Engineer: The target is a PIN domain nuclease from a Thermoprotei archaeon: MFLIDANIILEVLLEQERYKECEEFLEKVRRGEIEASISRFSLYSIELIMIRYGKIGELKLFLTLLSTFRGLTVITTLPIDDVHVLEVMRKFNLDFDDAINYYIVKKYKMKGIISFDKHFDKTDIKRVEPVDVL

The starting minibinder is: MSYSERFKEITGGESSPHFEEAFDIFFNEVKDNYERKGLLDVTDEEIGDAVFLAILDLYEKVKERRKARGDPNPSADDVMKEVLEELKKLLGLQ

Computed backbone of the complex, before any changes:
């Protein structure tokens, strides 16, 4: 099981350069062929970005479609988890969103993170891109 | 009232069998997935309201697309026929 970083979904929703491989990956998650997770924080980030871009209708459809994804688990941290996230920030000099993703990968003993953000490459968690798991 | 009646009121009073089919398919996909995962805190009304709003958004998007293609006043059910086909593709049912 891999954790999905927000940039994978934003690639599709904002029709960025690599959107096709992200769509193929997400389709496998939708069918339950790939088991993956996303943090509730990453979903809030996507929601706020889409709202800021005035794409409310697209967001409503996306969230409802996401609710049909058989292979997707949404992970929410509790207040006690966030105490540990703050320690991750200090130990590794990570910002808050990266520290949450790191913490979740470690807590749930996930295979790694699916992300275009190469700064995870300097940590002890594995980073892959959608093409690596297609 | 029923979601079909709410759709009629919003779109100008037309009955739409394609809306009814689209709603049933989308609703059941969401509900089946949540039940399968044991996510039982979500009510049928909460699912239905979200599905209804998502279908309305897709309806408006398709309606505007048809206007751009030279169909400036399409019937609600004709729009919903295209919505239903698009929704089936999005859900992997075609």
């Amino acid at each position: 099981m891999f954790l999905i970083d927000a940039n994978i979904i934003l690639e599709v929703l904002l029709e960025q350069e690599r959107y096709k491989e992200c769509e193929e990956f997400l389709e496998k998650v939708r069918r339950g062929e790939i088991e993956a997770s996303i943090s509730r924080f990453s979903l809030y980030s996507i929601e706020l970005i889409m709202i800021r871009y005035g794409k409310i209708g697209e967001l409503k459809l996306f969230l409802t479609l996401l609710s049909t994804f058989r292979g997707l688990t949404v992970i929410t941290t509790l207040p006690i988890d966030d105490v540990h996230v703050l320690e991750v920030m200090r130990k590794f000099n990570l910002d808050f969103d990266d520290a949450i993703n790191y913490y979740i990968v470690k807590k749930y003993k996930m295979k790694g993170i699916i992300s275009f953000d190469k700064h995870f490459d300097k940590t002890d968690i594995k980073r892959v891109e959608p093409v690596d798991v297609l | 009232m029923s979601y079909s009646e709410r759709f009629k009121e919003i779109t100008g009073g037309e009955s739409s069998p394609h809306f009814e089919e689209a709603f049933d398919i989308f609703f059941n996909e969401v509900k089946d997935n949540y039940e399968r995962k044991g996510l039982l805190d979500v009510t049928d009304e909460e699912i239905g309201d979200a599905v209804f709003l998502a279908i309305l958004d897709l309806y408006e998007k398709v309606k505007e697309r048809r206007k751009a293609r030279g169909d400036p006043n399409p019937s609600a059910d004709d729009v919903m026929k295209e919505v239903l086909e698009e929704l089936k593709k999005l859900l992997g049912l075609q």

Analyst: All structures and binding effects here are computed, with nothing measured.

Engineer: Is the binder's R36K+A54P+L58I variant predicted to bind more strongly?

Analyst: No, more weakly, so the parent stays. K36 loses arginine's faint contact with target R70, while I58 sits more firmly against target L61. P54 trades target T64 for K60, binder A50 gains a backbone hydrogen bond to T64, and binder D57 leaves target G57. Proline may distort helix 3, but no mutation is isolated.

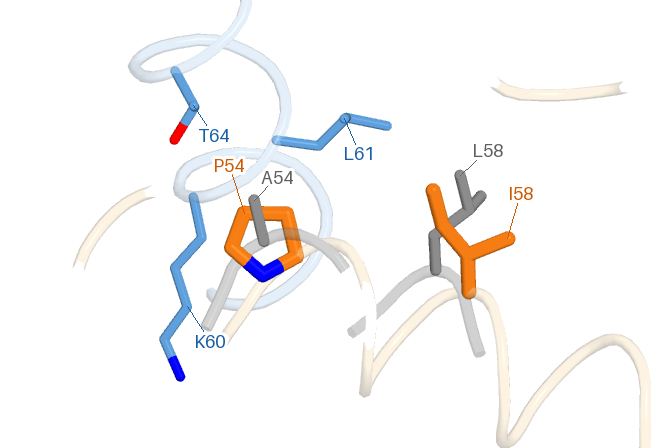
A54P and L58I near target K60, L61 and T64, with old side chains gray, new ones orange and target residues blue. The close-ups each come from a single predicted structure, whose polar contacts are dashed; the text goes by what most predictions agree on, which may be fewer bonds.

Engineer: Tell me what L91R does to predicted affinity.

Analyst: Lowers it sharply, leaving no reliable placement on the target. In helix 4, L91 rests against target L65 and T68, and its backbone hydrogen-bonds to target R30. Arginine probably brings unwelcome charge to a largely nonpolar contact.

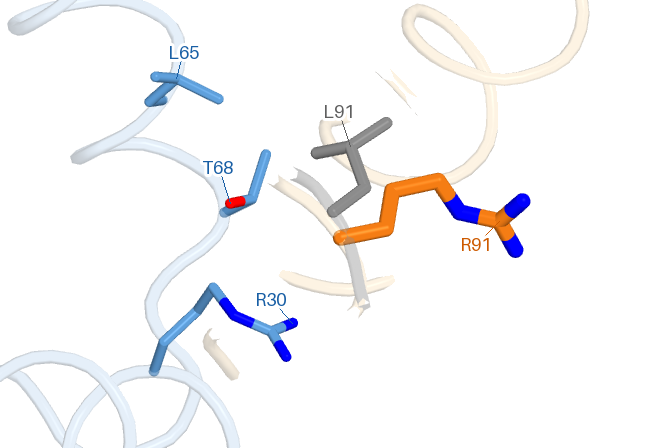
L91R overlaid on the parent's pose, with target R30, L65 and T68.

Engineer: Does Y34W strengthen or weaken the modelled complex?

Analyst: Weakens it greatly, and the binding geometry becomes uncertain. Y34, in helix 2, both lies against target S67 and hydrogen-bonds to it. Tryptophan is bulkier and lacks the hydroxyl, so it probably cannot reproduce that fit.

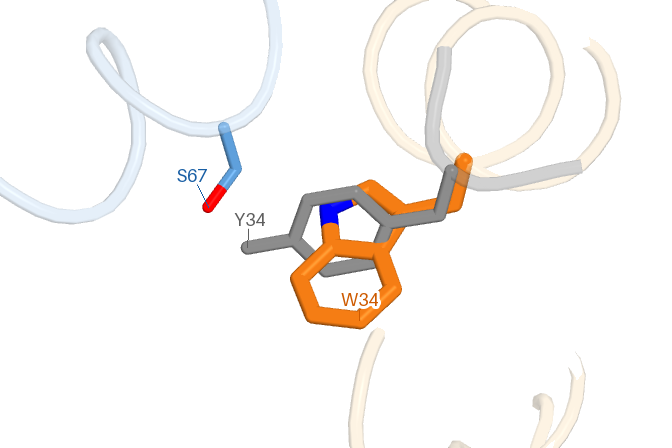
Y34W beside target S67.

Engineer: Does L91S leave predicted binding unchanged?

Analyst: No, it falls steeply, with no dependable arrangement of the complex. Serine could still offer a backbone bond to target R30, so the likelier loss is leucine's hydrophobic cover over target L65 and T68.

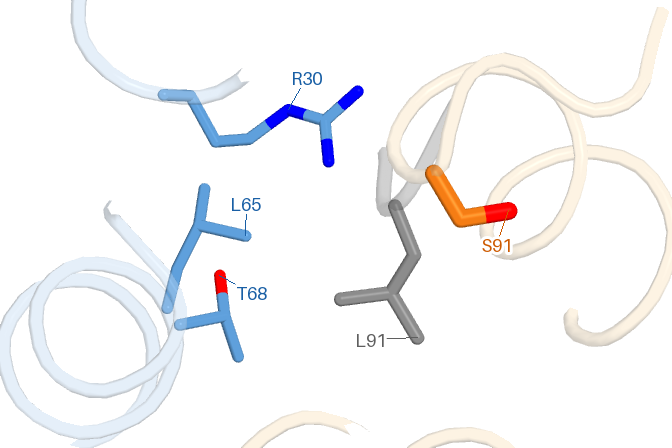
L91S with target R30, L65 and T68.

Engineer: Is N33Y expected to be a stronger binder?

Analyst: No, a far weaker one, which cannot be placed with confidence. From helix 2, N33 hydrogen-bonds to the backbone of target S67 and F69 and touches T68, where a target helix ends. A compact amide suits exposed backbone, whereas tyrosine's ring probably cannot make the same bonds.

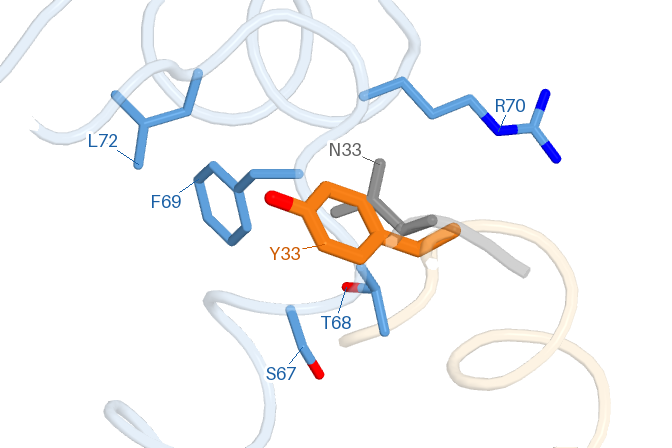
N33Y among target S67, T68, F69, R70 and L72.

Engineer: What does A54W do to computed affinity?

Analyst: Lowers it greatly, and no trustworthy complex emerges. A54 tucks its methyl group against target L61 and T64. I infer that the helices approach too closely there to admit tryptophan.

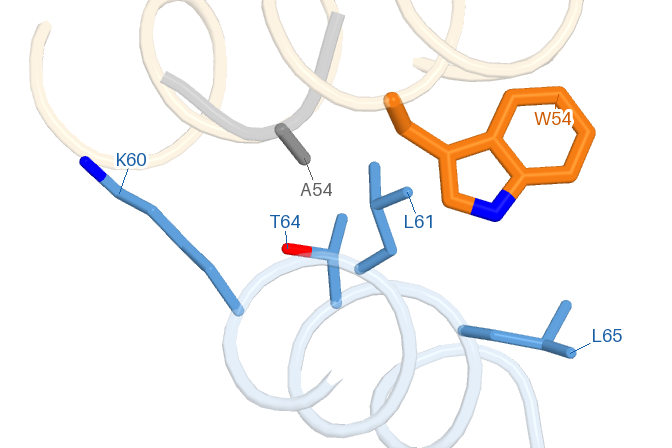
A54W with target K60, L61, T64 and L65.

Engineer: Does L58K strengthen or weaken the predicted complex?

Analyst: Weakens it severely, leaving its geometry unresolved. L58, in helix 3, only grazes target L61, so that contact hardly explains the size of the drop. Lysine may put charge in a greasy spot or unsettle the binder's own packing.

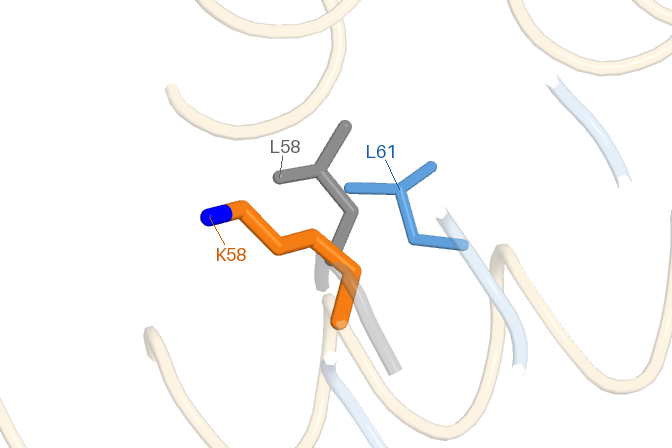
L58K beside target L61.

Engineer: Does N33P+K37R+V51I leave modelled binding unchanged?

Analyst: No, it drops a long way, without a clear docking position. Besides N33's bonds, this puts at risk those from K37, in helix 2, to the backbone of target F69 and L72. Binder V51 only skims target T64. Proline could also kink helix 2, but the blame cannot be divided.

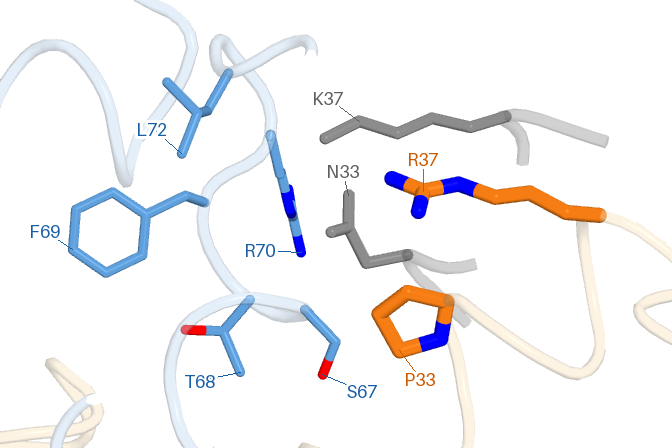
N33P and K37R near target S67, T68, F69, R70 and L72.

Engineer: Is N33Y+Y34F+D57G a stronger binder in the predictions?

Analyst: No, much weaker, and where it sits is unclear. F34 lacks the hydroxyl for bonding to target S67, and glycine removes the side chain that meets target G57. N33Y alone already causes a large drop, so this says little about the other two.

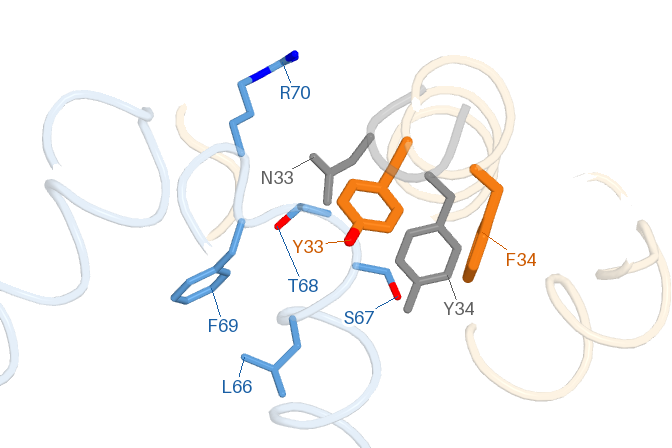
N33Y and Y34F with target L66, S67, T68, F69 and R70.

Engineer: Tell me what F26Y does to expected affinity.

Analyst: Lowers it drastically, with no convincing bound structure. F26, in helix 2, nestles among target L61, T64, L65 and T68. Tyrosine adds only a hydroxyl, but that probably crowds the patch or buries a polar group without a partner.

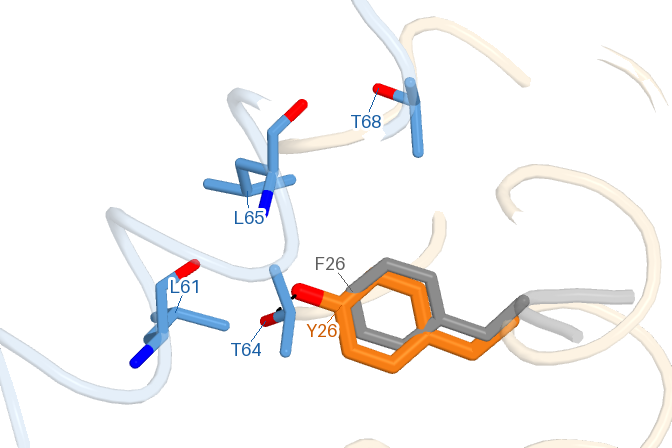
F26Y among target L61, T64, L65 and T68.

Engineer: Does L91V strengthen or weaken the computed complex?

Analyst: Weakens it greatly, again without a reliable placement. Valine is hydrophobic, but shorter and less suited to a helix. Taken with arginine and serine, it suggests that the contact with target L65 and T68 needs leucine's reach and shape as well as its nonpolar character.

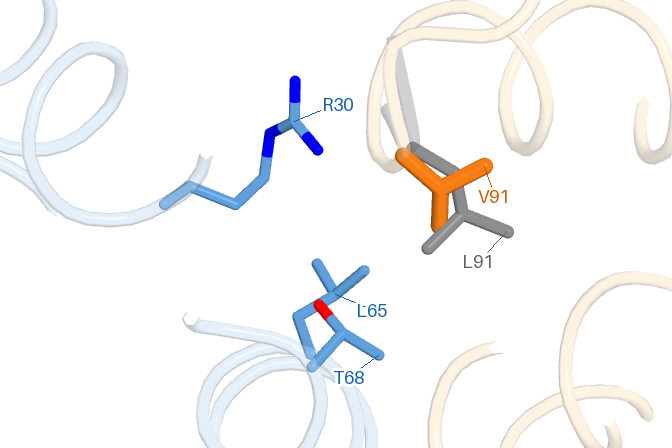
L91V with target R30, L65 and T68.

Engineer: Does N33Q+K37Q+L58A leave predicted binding unchanged?

Analyst: No, it goes down heavily, and the docking is uncertain. Q33 lengthens the amide that meets the target backbone, Q37 removes the charged amine bonded to target F69 and L72, and A58 shrinks the side chain near target L61. Any of these could contribute.

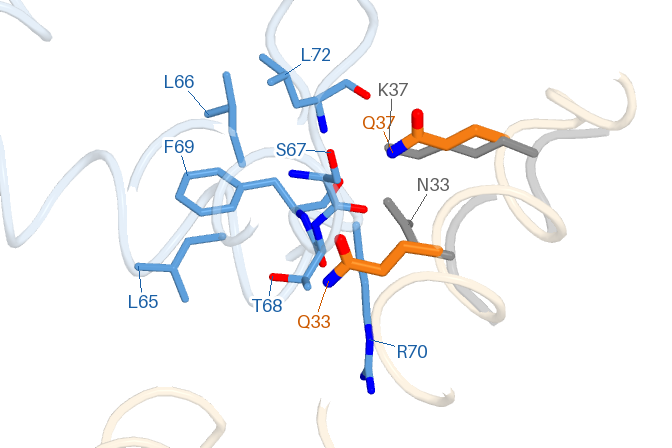
N33Q and K37Q overlaid on the parent's pose, with target L65 through R70 and L72.

Engineer: Is A54G predicted to be a stronger binder?

Analyst: No, weaker. Glycine loses target T64 and only brushes L61, although binder A50 gains a backbone hydrogen bond to T64. With tryptophan also unfavorable, the position seems to suit a small side chain that fills the gap and supports the helix.

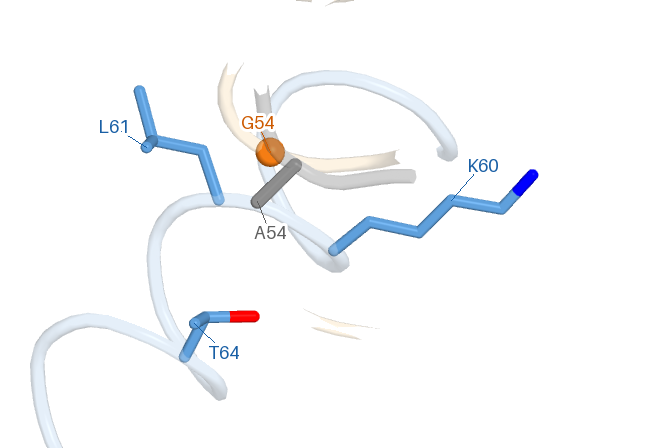
A54G with target K60, L61 and T64.

Engineer: What does K37I do to modelled affinity?

Analyst: Lowers it sharply, and the binder has no well-defined position. Lysine runs alongside target R70 and donates hydrogen bonds to the backbone of F69 and L72. Isoleucine is shorter and has no side-chain donor, which probably explains the loss.

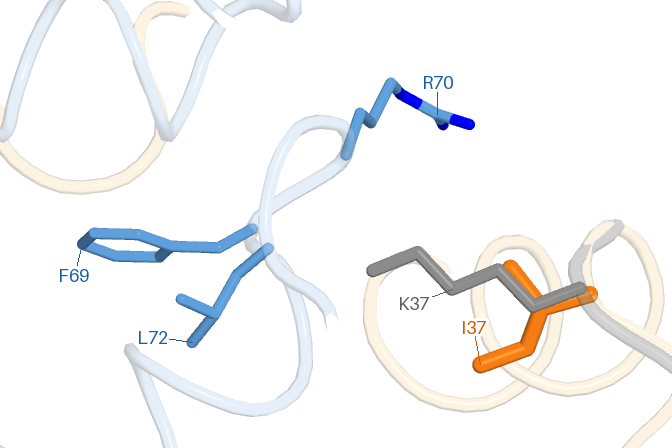
K37I near target F69, R70 and L72.

Engineer: Does L53D strengthen or weaken the predicted complex?

Analyst: Strengthens it, so this variant becomes the parent. L53, in helix 3, has no lasting contact with the target. D53 lightly touches target K60, and binder K61 gains a salt bridge with target E58. Better charge matching at this edge is a plausible reason.

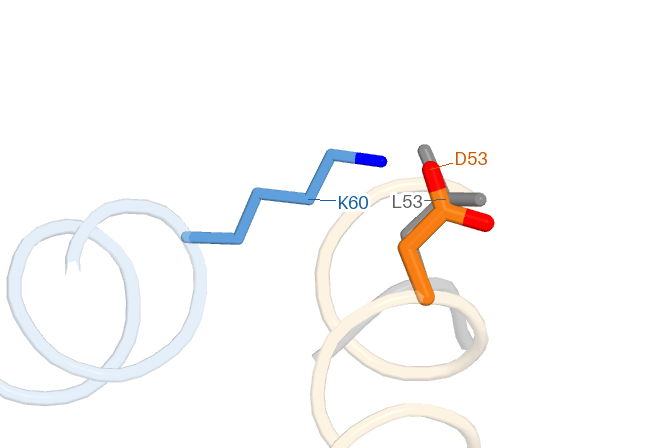
L53D beside target K60.

Engineer: Does E29A+V83A+L90Y leave the new parent's computed binding unchanged?

Analyst: No, it goes up, and all three mutations carry forward. In helix 4, Y90 keeps leucine's contact with target L65 and adds a backbone hydrogen bond to target R30. A29, in helix 2, still touches target T68 but gives up the salt bridge with R70. Position 83 makes no steady target contact either way, and the bridge from binder K61 to target E58 disappears. The new bond may help, but no single mutation can take the credit.

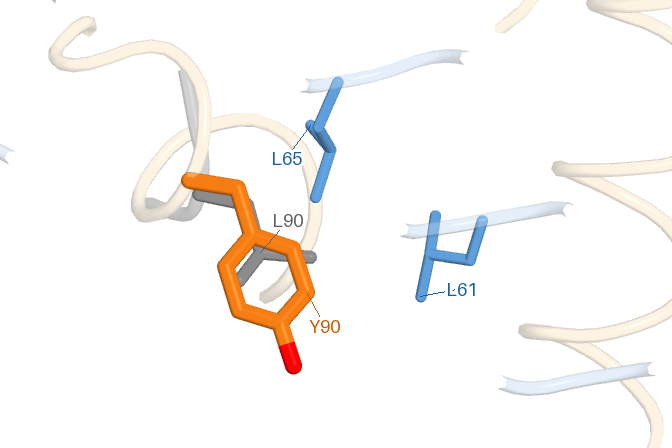
L90Y with target L61 and L65.

Engineer: Is the D57A variant expected to bind more strongly?

Analyst: Yes, far more strongly, and it is kept. Like aspartate, alanine lies against target G57, and binder D53 now settles against target K60. Glycine leaves a flat spot on the target helix, where a methyl group probably fits better than a carboxylate that must shed water. Alanine may also steady helix 3.

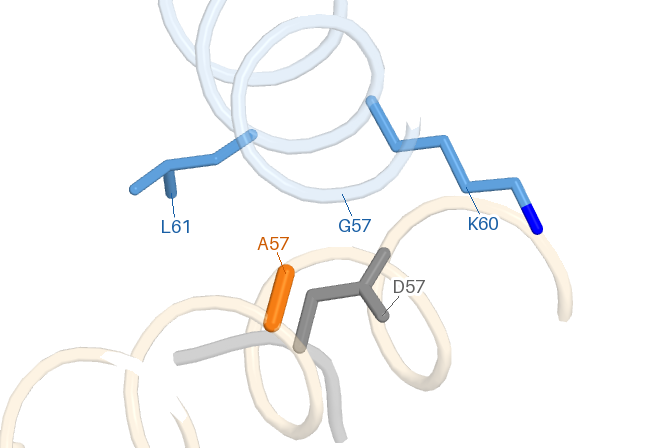
D57A with target G57, K60 and L61.

Engineer: Which design comes out best overall?

Analyst: The one carrying E29A+L53D+D57A+V83A+L90Y, which is predicted to bind far better than the start, with a confidently modelled interface. Its sequence is: MSYSERFKEITGGESSPHFEEAFDIFFNAVKDNYERKGLLDVTDEEIGDAVFDAILALYEKVKERRKARGDPNPSADDVMKEALEELKKYLGLQ

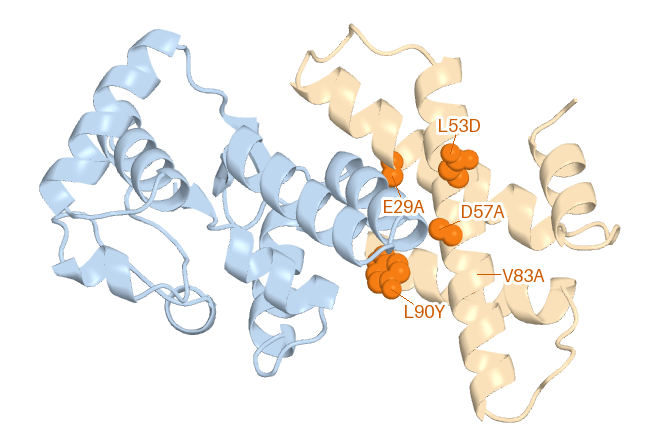
The final complex, with the target pale blue, the binder pale orange and side chains that differ from the start as orange spheres.

Engineer: What does this target want from a binder?

Analyst: The predictions favor closely fitted nonpolar side chains along the target helix from G57 to T68. That means phenylalanine at binder position 26, leucine at 58 and 91, and alanine at 54 and 57. Where that helix ends, they favor precise hydrogen bonding, with binder N33 and K37 reaching the target backbone and Y34 reaching target S67.

At the edges, the best model has binder D53 forming a salt bridge with target K60, and the backbones of binder Y90 and L91 bonding to target R30. The salt bridge from binder position 29 to target R70 appears dispensable.

The predictions argue against charge at binder positions 57, 58 and 91, tryptophan or glycine at 54, and replacing the hydrogen-bonding residues of helix 2. Even changes that look conservative, such as F26Y and L91V, are expected to cost a great deal.